Engineer: The target is a bacterial PHA accumulation regulator DNA-binding N-terminal domain-containing protein: MLEEKGTLPFGIERDGAVHRKYTLREQLVCDAIEVFDSDDAERAGKSDSFFGVCVMAQRLSVDGIPQEEITTALLMTMRQTDFNELAAADKRLEEKRRTFRGAAEAAAKAPDSVGEAGA

The starting antibody Fv, numbered sequentially along each chain: VH: QVQLVQSGAEVKKPGASVKVSCKASGYTSRNLATNWVRQAPGQGLEWMGWIFTRFNLINYAQKVQGRVTMTADTSTSTAYMDLRSLRSDDTAVYYCARSNMFRTEDSEDGFSVWGQGTTVTVSS VL: DIVMTQTPLSLSVTPGQPASISCKSSQSVLSKRGKNRLYWYLQKPGQPPQLLIYEASNRFSGVPDRFSGSGSGTDFTLKISRVEAEDVGIYYCMQDLRGLATFGQGTKVEIK

Analyst: Every structure and effect here is computed rather than measured.

Engineer: Does phenylalanine in place of VL Gly99 make a stronger or a weaker candidate?

Analyst: Stronger, the prediction says. Glycine in CDR-L3 only grazes the target's Ile33, whereas the ring lies against Ile33 and Phe36, probably burying more hydrophobic surface. Nearby, VL Arg98 gains a salt bridge to the target's Glu34, while VL Arg37 loses its bridge to Asp37. This becomes the working design.

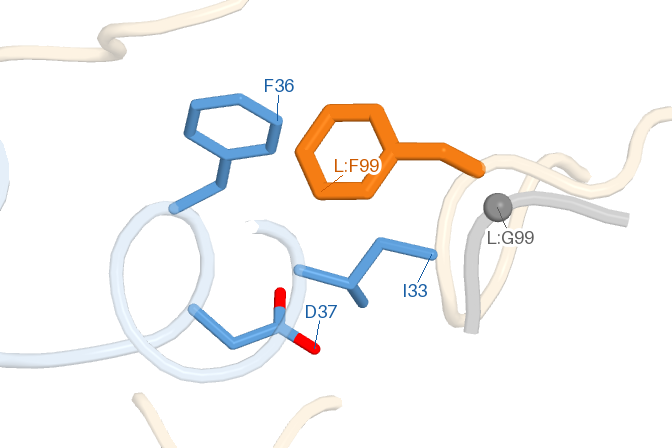
Phenylalanine (orange) in place of VL Gly99 (gray), with the target's Ile33, Phe36 and Asp37 (blue). These views use one predicted model apiece and draw its polar contacts as dashes; some don't hold up in repeat predictions, and the text doesn't count them.

Engineer: Take isoleucine in place of each of VH Leu57, VH Phe102 and VL Arg98, plus asparagine in place of VL Phe99. Is that a poorer binder?

Analyst: Yes, predicted to be far poorer. VH Phe102, in CDR-H3, spans the target's Phe36, Ala41, Ala44, Gly45 and Phe51; isoleucine keeps only Phe36 and Gly45. Both VL replacements make little contact, and the antibody sits differently, though VH Ile57 adds the target's Val29. Lost aromatic packing is a plausible cause, but no mutation is isolated.

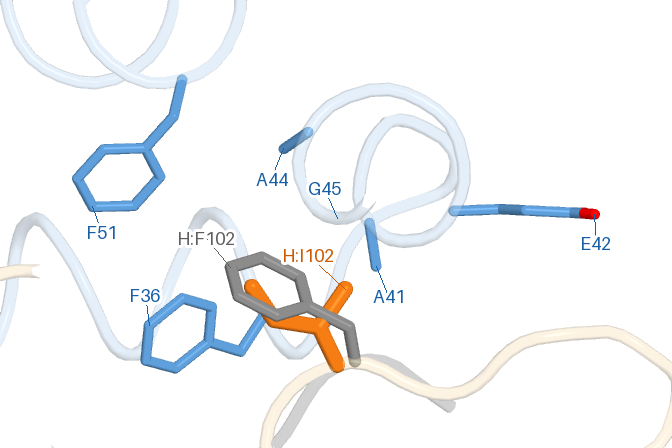
Isoleucine in place of VH Phe102, with the target's Phe36, Ala41, Ala44, Gly45 and Phe51.

Engineer: Should arginine in place of VL Lys35 go into affinity maturation?

Analyst: It's optional; predicted binding is about the same. Neither side chain at this CDR-L1 position holds a lasting contact with the target, and the positive charge is conserved. The working design keeps lysine.

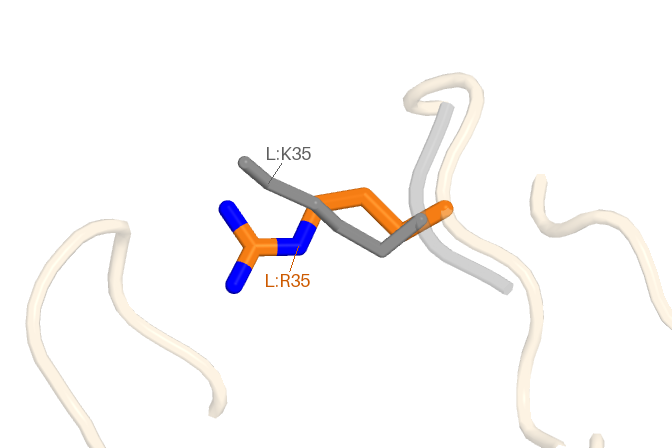
Arginine in place of VL Lys35, with no target residue near enough to draw.

Engineer: Would serine in place of VH Phe52 strengthen or weaken the candidate?

Analyst: Weaken it greatly, in the model. This CDR-H2 ring rests against the target's Phe36, and small, polar serine loses that contact. VH Phe55 trades the target's Asp48 for Phe36, but apparently cannot compensate.

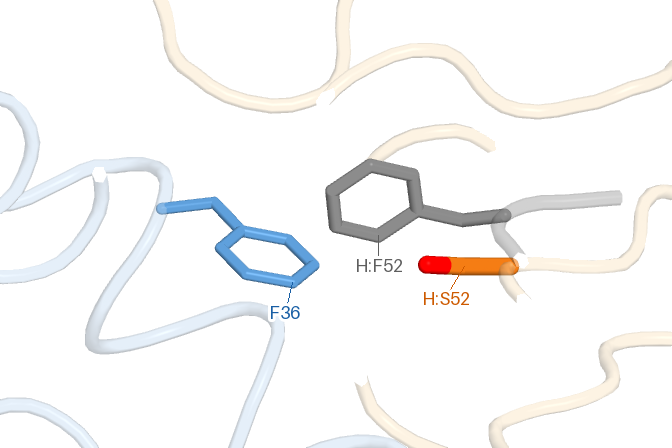
Serine in place of VH Phe52, with the target's Phe36.

Engineer: Consider glutamate in place of VH Arg54, tyrosine in place of VH Phe102, lysine in place of VL Arg98 and arginine in place of VL Phe99. Poorer than the working design?

Analyst: Yes, a poorer binder is predicted. VH Arg54 hydrogen-bonds to the target's backbone at Ala44 and Gly45 and pairs with Asp48. Glutamate does neither, and Asp48 may repel it. In an altered binding position, VH Tyr102 gains the target's Glu42 but loses Ala44 and Phe51. VL Lys98 drops the Glu34 bridge, while VL Arg99 exchanges Phe36 for a bridge to Asp37. The blame can't be divided among them.

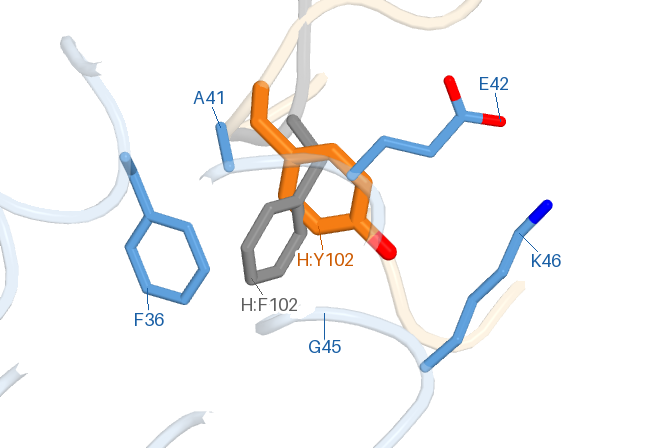
Tyrosine in place of VH Phe102, the old binder overlaid on the new pose, with the target's Phe36, Ala41, Glu42 and Gly45.

Engineer: Is tryptophan in place of VH Phe55 worth taking into maturation?

Analyst: No; it is expected to undermine binding. Phenylalanine lies against the target's Asp48 and Phe51. Tryptophan keeps Phe51, reaches Phe36 and Ala44, and hydrogen-bonds to Asp48. However, VH Arg54 loses its bond to Ala44, and VH Phe102 loses Phe51. The larger ring seems to gain contacts at its neighbors' expense.

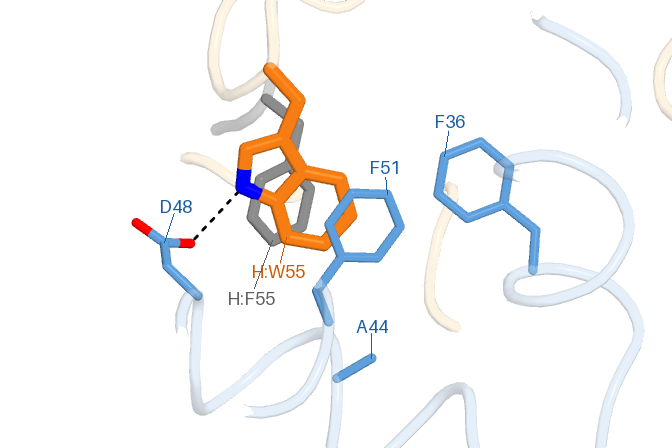
Tryptophan in place of VH Phe55, with the target's Phe36, Ala44, Asp48 and Phe51.

Engineer: And tryptophan in place of VH Phe52: stronger or weaker?

Analyst: Much weaker, by prediction. It still meets the target's Phe36, but VH Met101 loses that residue, VH Phe102 loses Phe51, and VH Phe55 moves from Asp48 to Phe36. Taken with serine, this suggests the position needs a close fit, with phenylalanine about the right size.

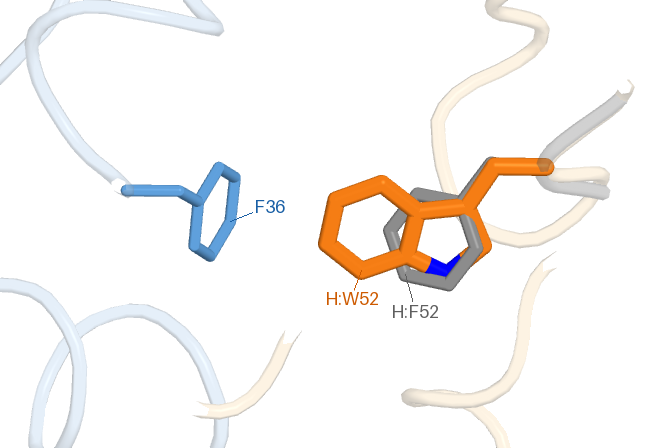
Tryptophan in place of VH Phe52, the old binder overlaid on the new pose, with the target's Phe36.

Engineer: Does binding suffer with glutamine in place of VH Arg54, aspartate in place of VH Asn59, lysine in place of VH Phe102 and isoleucine in place of VL Phe99?

Analyst: Yes, predicted binding is far poorer. No reliable complex emerges, so I can't describe new contacts. The mutations remove the arginine paired with the target's Asp48 and rings that cover Phe36, and add a negative charge near Ile33. Any of these could contribute.

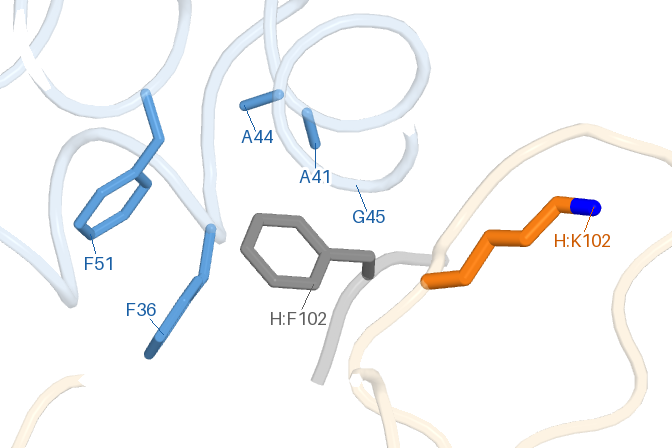
Lysine in place of VH Phe102, overlaid on the earlier design's pose, with the target's Phe36, Ala41, Ala44, Gly45 and Phe51.

Engineer: Should maturation include arginine in place of VH Phe52, tyrosine in place of both VH Arg54 and VL Arg98, and isoleucine in place of VL Phe99?

Analyst: No; the set is predicted to hurt binding badly, and the antibody's placement is uncertain. It removes the partners of the target's Asp48 and Glu34 at those positions, and puts a charge where a ring met Phe36. The earlier VH Phe52 mutants make that change a suspect, though not necessarily the only one.

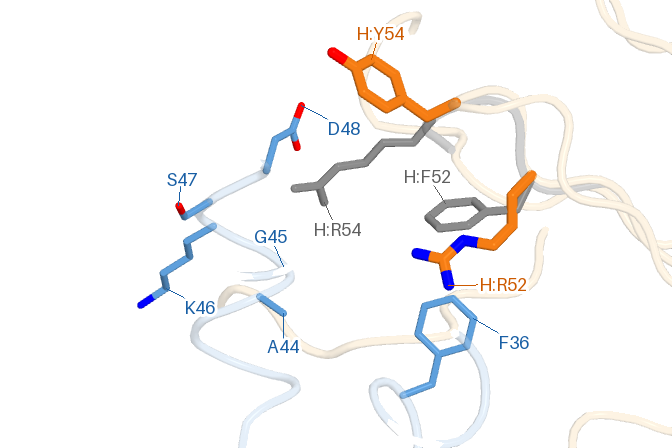
Tyrosine in place of VH Arg54 and arginine in place of VH Phe52, overlaid on the earlier design's pose, with the target's Phe36, Ala44, Gly45 and Asp48.

Engineer: Is histidine in place of VH Arg30 a stronger or a weaker candidate?

Analyst: Neither; it is modelled as about equivalent. This CDR-H1 position loses its salt bridge to the target's Asp48, and VL Arg98 loses its bridge to Glu34. Meanwhile VH Asn31 and VH Arg103 gain hydrogen bonds to the target's backbone, which may compensate. Arg30 looks dispensable, but stays.

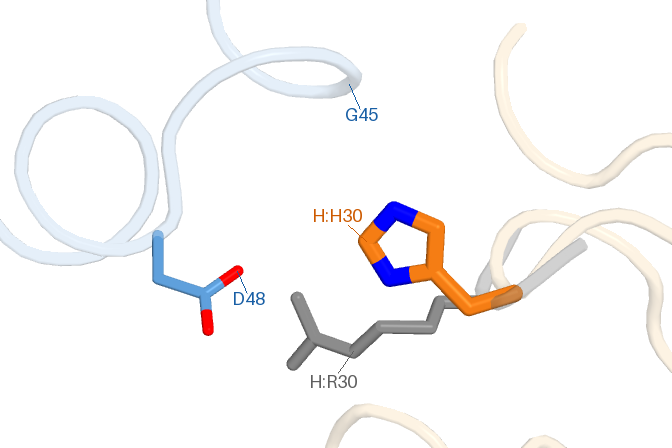
Histidine in place of VH Arg30, with the target's Gly45 and Asp48.

Engineer: Take lysine in place of VH Asp106 and, in VL, glutamine in place of Arg33, arginine in place of Lys35 and leucine in place of Arg37. A poorer binder?

Analyst: No, a better one is predicted, and it becomes the working design. VL Gln33 still lies against the target's Asp37 and Ser38, though the Asp39 bridge is gone. VL Arg35 now pairs with Asp37, which VL Leu37 only brushes. VH Lys106 makes no lasting contact, but its charge may suit this acidic surface. VH Arg103 also gains Asp37 and a backbone hydrogen bond with Phe36. Since Arg35 alone made no difference, the gain seems to depend on some of the other mutations.

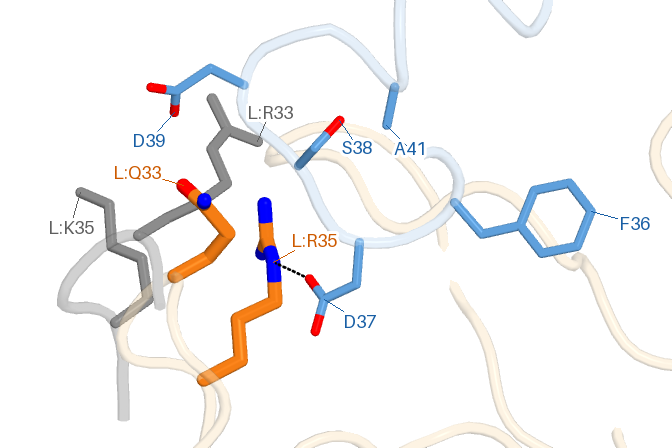
Glutamine in place of VL Arg33 and arginine in place of VL Lys35, with the target's Asp37, Ser38 and Asp39.

Engineer: In VH, take glutamine in place of Ser99, valine in place of Ser107 and threonine in place of Asp109, with asparagine in place of VL Arg98. Should those go into maturation?

Analyst: They're optional; computed binding hardly changes, so the working design stands. These CDR-H3 positions stay clear of the target before and after. VL Asn98 gives up the bridge to the target's Glu34, while VH Lys106 forms one with Glu42, perhaps an even trade.

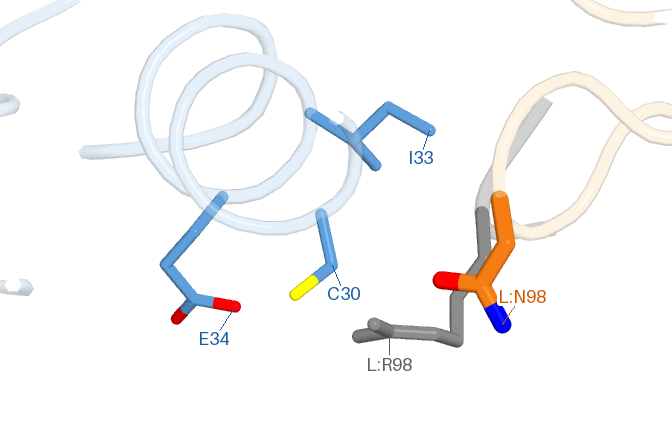
Asparagine in place of VL Arg98, with the target's Cys30, Ile33 and Glu34.

Engineer: Stronger or weaker with phenylalanine in place of VH Asn31, asparagine in place of VH Arg54, leucine in place of VH Arg103 and tyrosine in place of VL Ser31?

Analyst: Far weaker in the prediction, with no dependable binding arrangement. Previously VH Asn31 skimmed the target's Gly45, VH Arg54 paired with Asp48, and both VH Arg103 and VL Ser31 engaged Asp37. Less positive charge and added bulk may both matter. Every mutant replacing VH Arg54 fares worse, although it never changes alone.

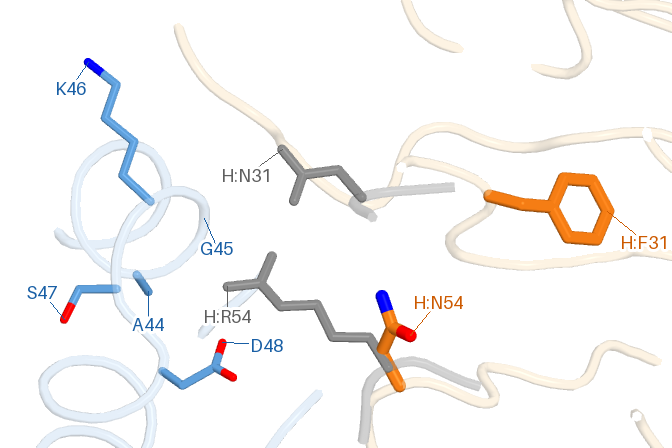
Asparagine in place of VH Arg54 and phenylalanine in place of VH Asn31, overlaid on the earlier design's pose, with the target's Ala44, Gly45 and Asp48.

Engineer: Does threonine in place of VL Gln33 give a poorer binder?

Analyst: No, it is predicted to be about equivalent. Threonine keeps the contacts with the target's Asp37 and Ser38 and adds a hydrogen bond to Asp37, without evident benefit. Glutamine stays.

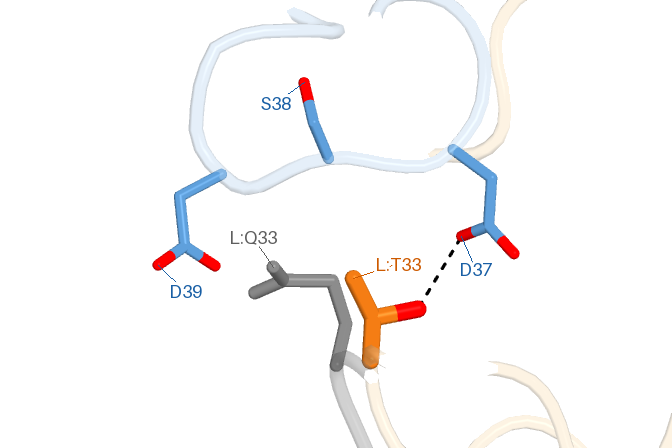
Threonine in place of VL Gln33, with the target's Asp37, Ser38 and Asp39.

Engineer: Which design comes out best overall?

Analyst: The one carrying VH Lys106 and VL Gln33, Arg35, Leu37 and Phe99. It is predicted to bind far better than the start, with moderate confidence in its interface: VH: QVQLVQSGAEVKKPGASVKVSCKASGYTSRNLATNWVRQAPGQGLEWMGWIFTRFNLINYAQKVQGRVTMTADTSTSTAYMDLRSLRSDDTAVYYCARSNMFRTEKSEDGFSVWGQGTTVTVSS VL: DIVMTQTPLSLSVTPGQPASISCKSSQSVLSKQGRNLLYWYLQKPGQPPQLLIYEASNRFSGVPDRFSGSGSGTDFTLKISRVEAEDVGIYYCMQDLRFLATFGQGTKVEIK

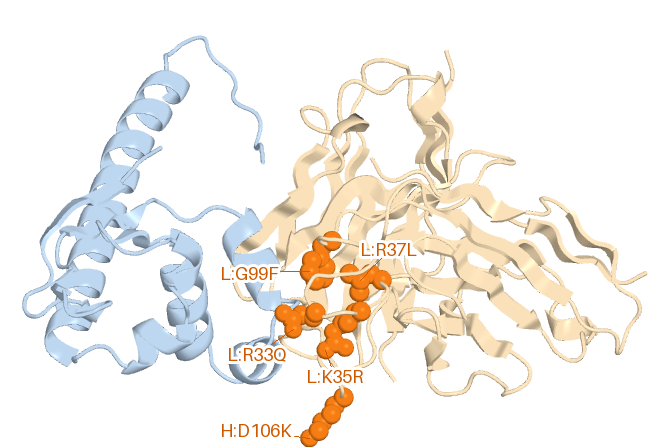
The final complex, with the target pale blue, the binder pale orange and side chains that differ from the start as orange spheres.

Engineer: What does this target want from a binder?

Analyst: The predictions favor closely fitted aromatic rings over the target's Ile33, Phe36 and Phe51, supplied by phenylalanines at VH 52, 55 and 102 and VL 99. Around them, they favor positive or polar partners for the target's acids: VH Arg54 for Asp48 and the nearby backbone, and VL Ser31 and Arg35 for Asp37. Support for VH Arg54, VH Phe102 and those Asp37 partners comes from combined mutations, so it is less certain.

There appears to be latitude at VH 30 and VL 33 and 98. The predictions argue against shrinking or enlarging VH Phe52, against tryptophan at VH 55, and against combinations that strip away VH Arg54 or the rings around the target's Phe36.